Designing a minibinder against a DUF3710 domain-containing protein

This site asks a binder to pair with an exposed strand edge where hydrophobic and charged side chains alternate, flanked by loops rich in lysine and arginine. The target is a DUF3710 domain-containing protein from Actinomycetes. All structures and binding effects here are computed rather than measured.

Target sequence: MGLFSRGRRKANDEVDAVEQETAVEPAEPGTGPFDETDVPELGGRVDLGALRIPRVPGMKIRLELEKRRRTVVGTSVALEGSALQLQLFAAPRSAGLWDDVRQELAESVRSQKGIVEEVTGRWGDELVVRLPVTRPDGSSGMNALRFVGIDGPRWFLRAMVSGLAAQDEKRADALYDVLADVVVCRGPEARAPREVVALTAPGSEEKAAEVETGGAQQRGTLTLKDLERGPEISETR

Starting 68-residue binder: MTEATPEEFDRIIGSPAVRAAFRALGIDPDHVERIYVNPDGDEDGDLVLLVEVTNDDGDELVFRITLN

This is the structural model for those sequences.
């Protein structure tokens, strides 16, 4: 009767025959932007404090200062007639910001008589934008831009693509490849949601000087709203 | 934006406002290769400098500095 019971005593010492299911895959490069906890080493990146930017042949890095505070509020990577502008903001632990920021940005674009389309990109929804501009010679035109927002642990990274890449998928991919290798170093400090996380120039010692911003006494914290209209077209020259 | 002439370059580098901005940004004046200016000002009437620097690591940096 108990015919299938006999299999029990067979070869019970091959516990080593237990298959392994614990093969751990290494982290895949270029799947960022990364948080510093995932990529703590600088590597071959340019160190701007809160952002670490991969080096690409022919790139130039531009640093944007907010006029009154002399704070570096953003950076642009210029490459072959195009630019990728990056700005970093604090975000709550519990929620990303891009969905709300994207809606607010679309409304702002429309209020400036611009055109906005939502498309799906590598990091989810992005905005393709055309804005009316007045050029330095006084002529009018439309400027094409792309906006990508990326939510990370306690941070929100806003990327803007301008120049030739704004209308050329191939050039946009080259800048997106740079973005995918950026490391975000938000730091441990408590910050309000949407507060600007300032950058530092390479080799600068002014990082600590921001802690002593008592000169203008009541300067308040910079936020995403403070930057809405500032840096629309600074890289066209 | 127009590239500064050698005379303009020297005046800009010597300006107290520019020196203060360079100090805040860690810009070594000896590494400055070119400066561009907007002689008519930006949309607010402010003078803007594009300061091109090559640092010791060979990185090409451009600082956009707005002066009041």
């Amino acid at each position: 009767m108990g015919l299938f019971s006999r299999g029990r005593r067979k070869a019970n010492d091959e516990v080593d025959a237990v298959e392994q299911e614990t093969a751990v895959e290494p982290a895949e490069p270029g799947t960022g932007p990364f948080d510093e906890t995932d990529v703590p080493e600088l590597g071959g990146r340019v160190d701007l404090g809160a952002l670490r930017i991969p080096r690409v042949p022919g790139m130039k890095i531009r640093l944007e200062l907010e006029k009154r505070r002399r704070t570096v509020v953003g950076t642009s990577v210029a490459l072959e007639g195009s630019a990728l502008q990056l700005q970093l903001f604090a975000a709550p632990r519990s929620a990303g910001l891009w969905d709300d920021v994207r809606q607010e940005l679309a409304e702002s674009v429309r209020s400036q008589k611009g055109i906005v389309e939502e498309v799906t990109g590598r990091w989810g929804d992005e905005l393709v934008v055309r804005l009316p501009v007045t050029r330095p010679d006084g002529s009018s035109g439309m400027n094409a831009l792309r906006f990508v927002g990326i939510d990370g642990p306690r941070w929100f990274l806003r990327a803007m693509v301008s120049g030739l890449a704004a209308q050329d998928e191939k050039r946009a991919d080259a800048l997106y490849d740079v973005l995918a290798d950026v490391v975000v170093c938000r730091g441990p400090e408590a910050r309000a949601p949407r507060e600007v996380v300032a950058l530092t120039a390479p080799g600068s010692e002014e990082k600590a000087a921001e802690v002593e911003t008592g000169g203008a006494q009541q300067r308040g914290t910079l936020t995403l709203k403070d930057l809405e209209r500032g840096p629309e077209i600074s890289e066209t020259r | 934006m127009t590239e500064a002439t050698p005379e303009e370059f020297d005046r800009i580098i010597g300006s107290p406002a520019v020196r203060a901005a360079f100090r805040a940004l860690g810009i070594d004046p000896d590494h400055v290769e070119r400066i561009y200016v907007n002689p008519d000002g930006d949309e607010d009437g402010d003078l803007v400098l594009l300061v091109e620097v090559t640092n010791d690591d060979g990185d090409e940096l451009v600082f956009r500095i707005t002066l009041n």

Initially, the binder's third strand pairs with the backbone of target Ile61 and Leu63, and binder Leu61 and Phe63 rest against those residues. Binder Asp42, Asp44 and Asp46 form salt bridges with target Lys67.

The first mutant combines L25Y, D59P and R64M, and ranks worse than the start. Originally, binder Leu25 touches target Leu65, while binder Asp59 and Arg64 form salt bridges with target Arg55 and Glu64. The mutant has no reliable pose, so lost charge pairs, crowding by tyrosine and proline in a strand all remain possible causes.

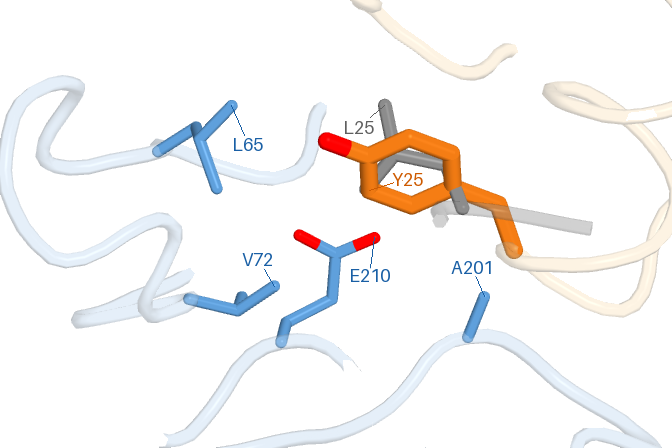
L25Y is shown with the old side chain gray, the new one orange, and target Leu65, Val72, Ala201 and Glu210 blue. These views use one predicted model apiece and draw its polar contacts as dashes; a bond that most other predictions lack is treated as absent in the text.

R23Y, in the binder's second helix, is predicted to impair binding. The arginine has no lasting target contact and the mutant cannot be placed confidently, which leaves the result unexplained.

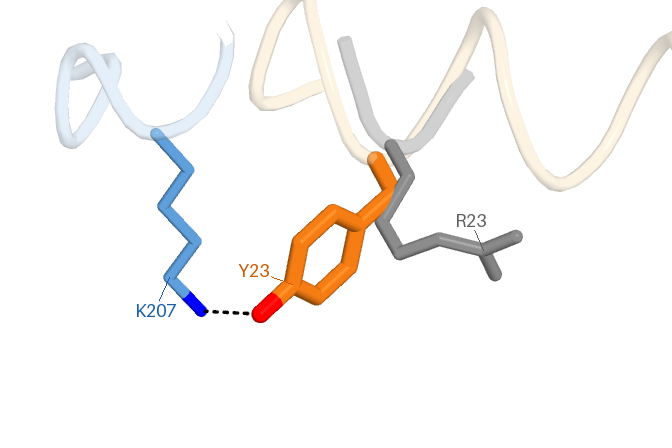
R23Y is shown with target Lys207.

A24K, in the same helix, comes out ahead in the prediction and is kept. The alanine only grazes target Ser204, whereas lysine lies against target Arg70. Both are positive, so the benefit probably comes from reach rather than charge pairing.

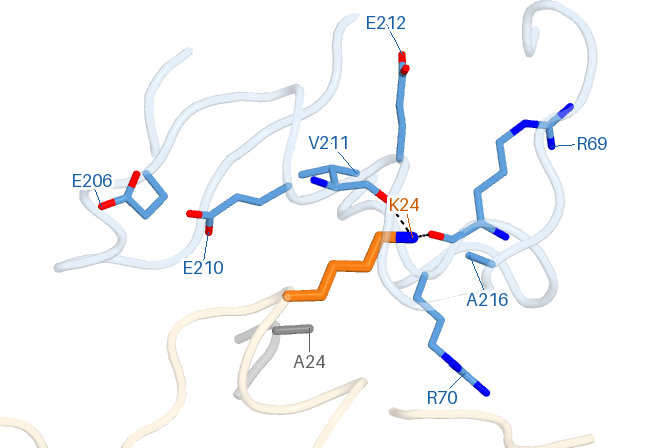
A24K appears with target residues including Arg69, Arg70 and Glu206.

Adding A21L and D59L makes predicted affinity far higher, and both carry forward. Binder Leu21 reaches target Arg70 from a previously unengaged helix position. On the third strand, Leu59 trades a salt bridge with target Arg55 for packing against Val46 and Arg55. Binder Asp57 also gains a backbone hydrogen bond to Arg55, and strand pairing extends to target Leu65. Leucine plausibly suits the hydrocarbon stems of these arginines, though neither substitution is isolated.

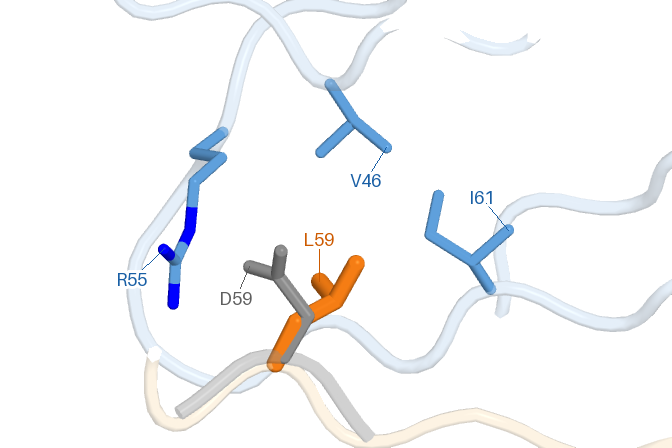
D59L is shown with target Val46, Arg55 and Ile61.

With R64Y, I65Q and L67D, the design ranks far worse than the best design so far. Binder Tyr64 keeps the backbone pairing but loses arginine's packing against target Arg62 and Glu64. Binder Gln65 meets target Lys67, which loses its bridge to binder Asp44, and binder Asp67 finds no stable partner. Making two hydrophobic strand residues polar may also weaken the fold.

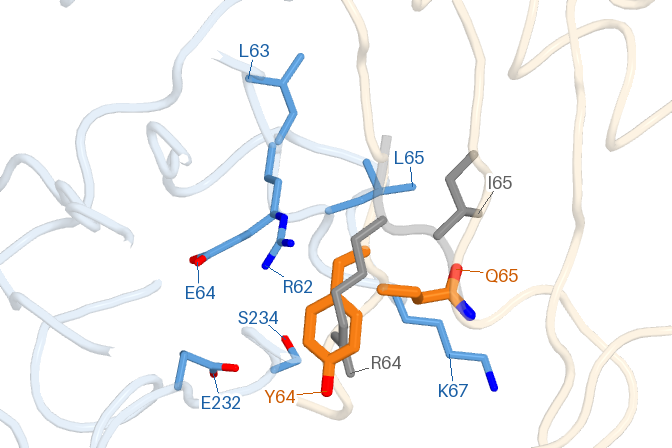
R64Y and I65Q appear with target residues including Arg62, Glu64, Leu65 and Lys67.

The mutant carrying D46E and L61F is predicted to bind worse. Binder Phe61 reaches target Val46 and Pro202 as well as Ile61. In the acidic loop, Glu46 retains the bridge to target Lys67, but Asp42 and Asp44 lose theirs, perhaps outweighing the added packing.

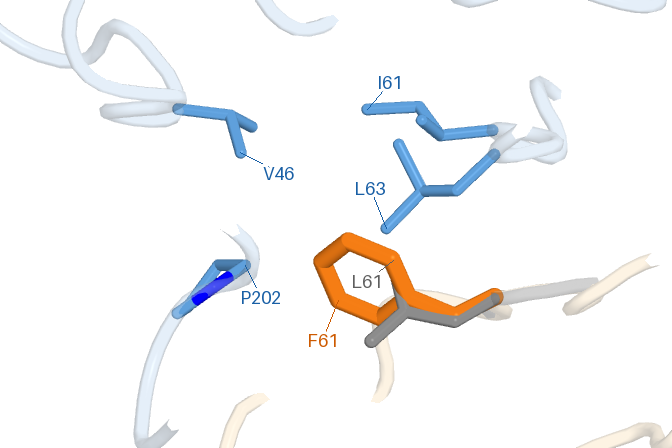
L61F is shown with target Val46, Ile61, Leu63 and Pro202.

L21E lowers predicted affinity. The glutamate forms a salt bridge with target Arg70 in place of leucine's packing. An exposed charge pair competes with water, and here it seems worth less than the nonpolar contact.

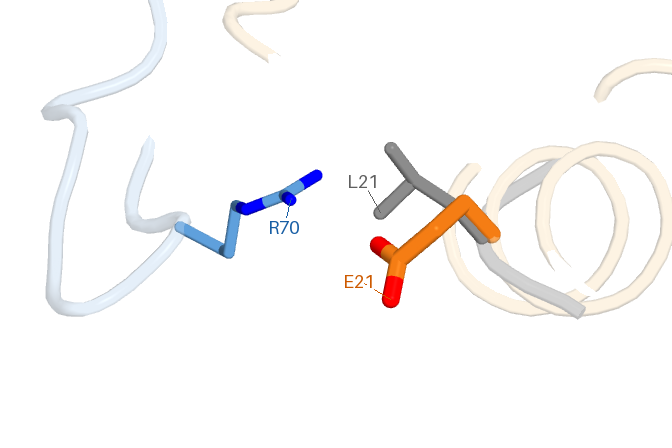
L21E is drawn with target Arg70.

F63Y comes out behind in the prediction. This strand residue still contacts target Leu63 but loses Ala201, and a backbone hydrogen bond between binder Lys24 and target Glu205 disappears. The added hydroxyl may shift how that stretch of the target sits.

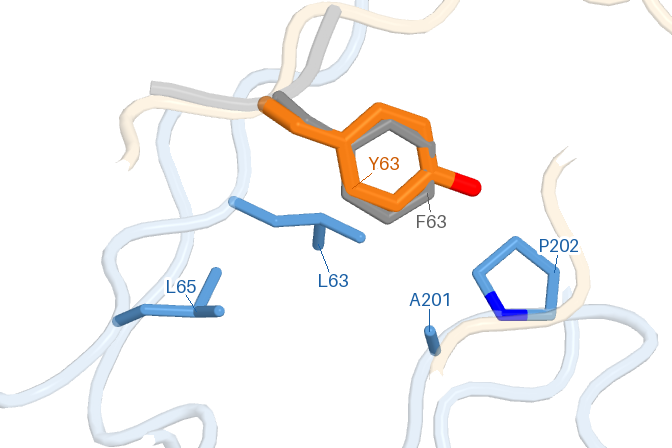
F63Y appears with target Leu63, Leu65, Ala201 and Pro202.

Together, L61M and I65K rank far worse. Beforehand, binder Leu61 rests on target Ile61, and binder Ile65 just brushes target Leu65 and Arg70. Lysine could be unwelcome near that arginine, but without a dependable pose this is conjecture.

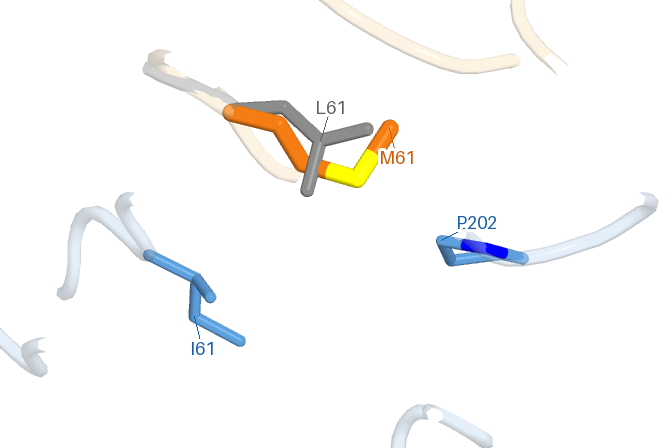
L61M is shown with target Ile61 and Pro202.

M1I, L59F and L61F are predicted to impair binding greatly. Binder residue 1 has no lasting contact either way. Phe59 adds target Met59 and Ile61 to its contacts, and Phe61 adds target Val46 and Pro202, but backbone hydrogen bonds to target Arg55 and Leu65 are lost. Two neighboring rings may be too bulky for the strand to lie properly.

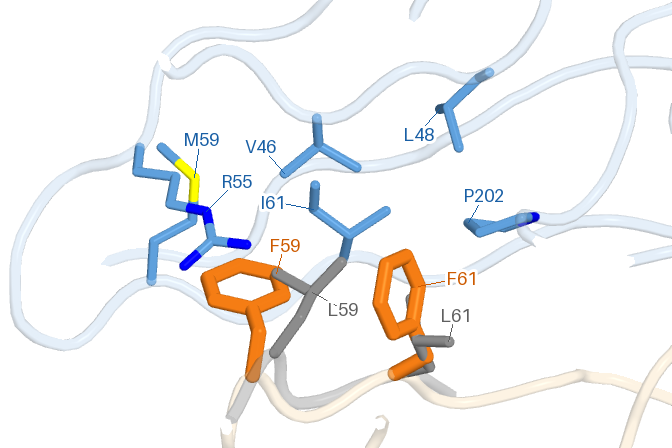
L59F and L61F appear with target residues including Val46, Arg55, Met59, Ile61 and Pro202.

E43D leaves predicted affinity about the same and is not kept. The binder's loop glutamate only skims target Arg229, so the shorter aspartate apparently loses little by having no partner.

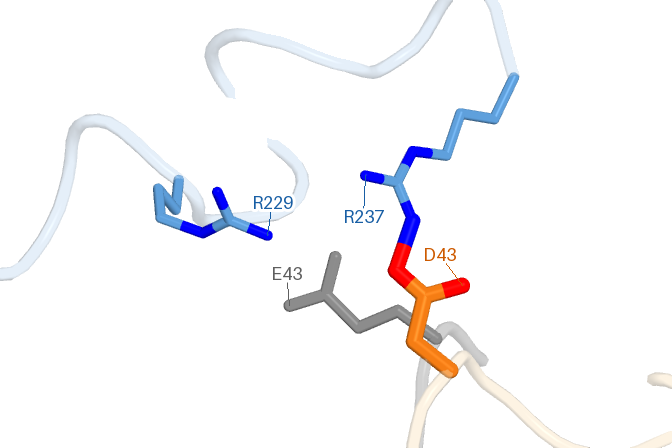
E43D is shown with target Arg229 and Arg237.

Pairing E43T with L67I puts the design far behind in the prediction. Their marginal contacts, with target Arg229 and Arg70 respectively, vanish. Elsewhere, binder Leu21, Lys24 and Asp42 lose interactions with target Arg70, Glu205 and Lys67. This suggests a wider shift, which cannot be assigned to either substitution.

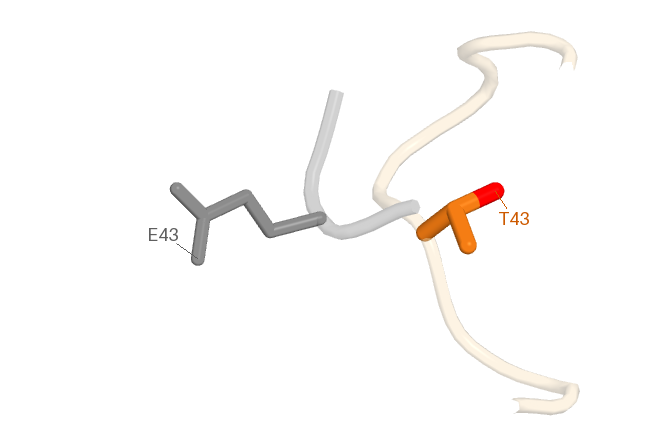
E43T is shown with the old binder laid onto the new pose and no target residue close enough to draw.

L21V ranks worse. Valine hardly reaches target Arg70, against which leucine packs. Taken with the glutamate result, this suggests that the position benefits from both length and nonpolar character.

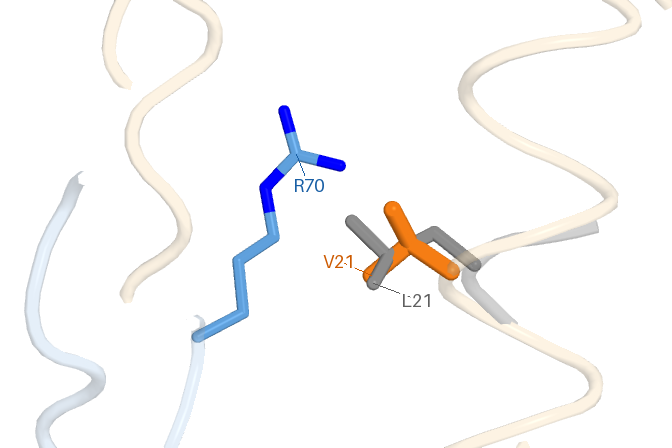
L21V is drawn with target Arg70.

R64H with I65F is predicted to bind better and becomes the best design so far. Binder His64 preserves the packing and strand pairing, hydrogen bonds to target Arg62 and Glu64, and removes a positive charge beside Arg62. Binder Phe65 settles against target Leu65, which isoleucine only brushed. Either change could account for the gain, which comes despite binder Leu21 losing contact with target Arg70.

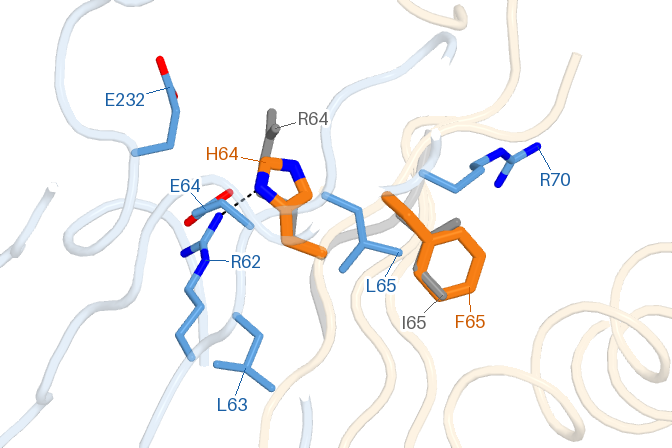
R64H and I65F appear with target residues including Arg62, Glu64 and Leu65.

The combination of A17E, I27V and F63Y ranks better, and all three carry forward. Binder Glu17 makes a salt bridge from the helix to target Arg70, where alanine had no stable contact, while loop residue 27 stays unengaged. Binder Tyr63 touches target Leu63, as phenylalanine does in the preceding design. Binder Leu21 now contacts target Leu65 and Arg70, and Lys24 hydrogen bonds to the backbone of target Arg69. The new bridge is a plausible cause, given that F63Y alone ranked worse earlier, but it is not tested separately.

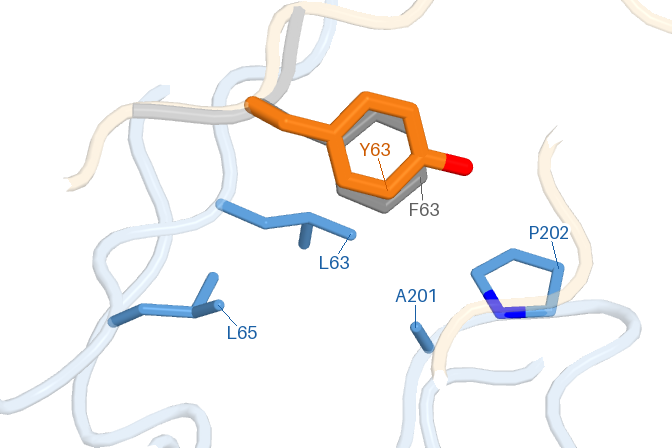
F63Y is shown with target Leu63, Leu65, Ala201 and Pro202.

With K24E, Y36E and F65Q, predicted affinity is far lower. Before the change, binder Lys24 bonds to the backbones of target Arg69 and Glu205, first-strand Tyr36 lies against target Arg237, and Phe65 covers target Leu65. No trustworthy pose emerges, so the charge reversal and the loss of two rings are only suspects.

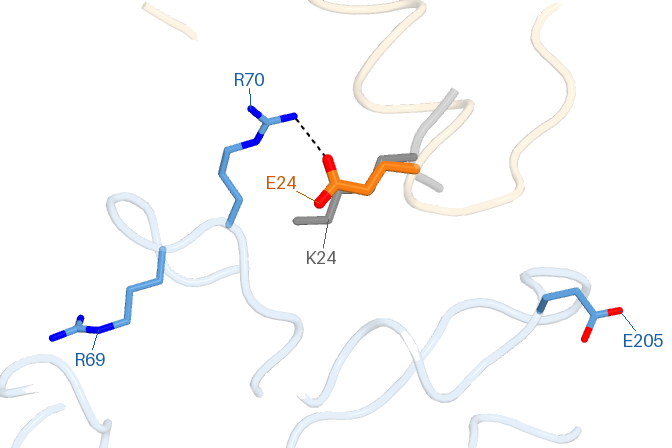
K24E appears with target Arg69, Arg70 and Glu205.

D57E ranks about the same and is not adopted. Either loop residue makes the backbone hydrogen bond to target Arg55, which may explain why length matters little. Binder Leu61 gains contact with target Pro202, while Lys24 loses its bond to target Arg69.

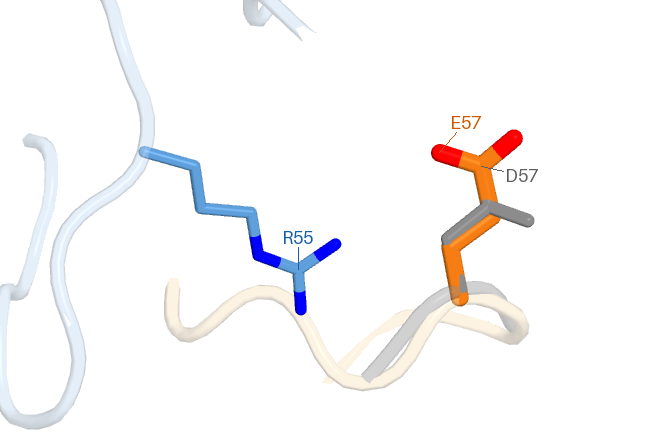
D57E is shown with target Arg55.

The best design overall carries A17E, A21L, A24K, I27V, D59L, F63Y, R64H and I65F. It has a confidently modelled interface and is predicted to bind far better than the start.

Final sequence: MTEATPEEFDRIIGSPEVRALFRKLGVDPDHVERIYVNPDGDEDGDLVLLVEVTNDDGLELVYHFTLN

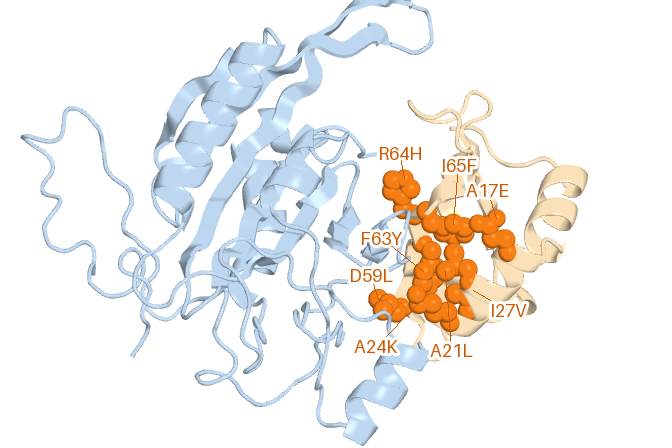
The final complex is shown with the target pale blue, the binder pale orange, and side chains that differ from the start as orange spheres.

The predictions favor a binder strand that pairs through positions 60, 62 and 64 with target Ile61, Leu63 and Leu65. Along it, they favor leucines at 59 and 61, and histidine at 64 together with phenylalanine at 65. An aromatic ring at 63 covers target Leu63, with no evidence that tyrosine beats phenylalanine. Around target Arg69 and Arg70, the preferred helix offers Leu21, Lys24 and probably Glu17, while binder Asp42, Asp44 and Asp46 hold target Lys67.

The predictions disfavor a shorter or acidic residue at binder position 21, along with combinations that put phenylalanine at 59 or 61, make 65 polar, or replace Leu67. An extra contact is a poor guide when it comes with lost backbone pairing or fewer salt bridges to target Lys67.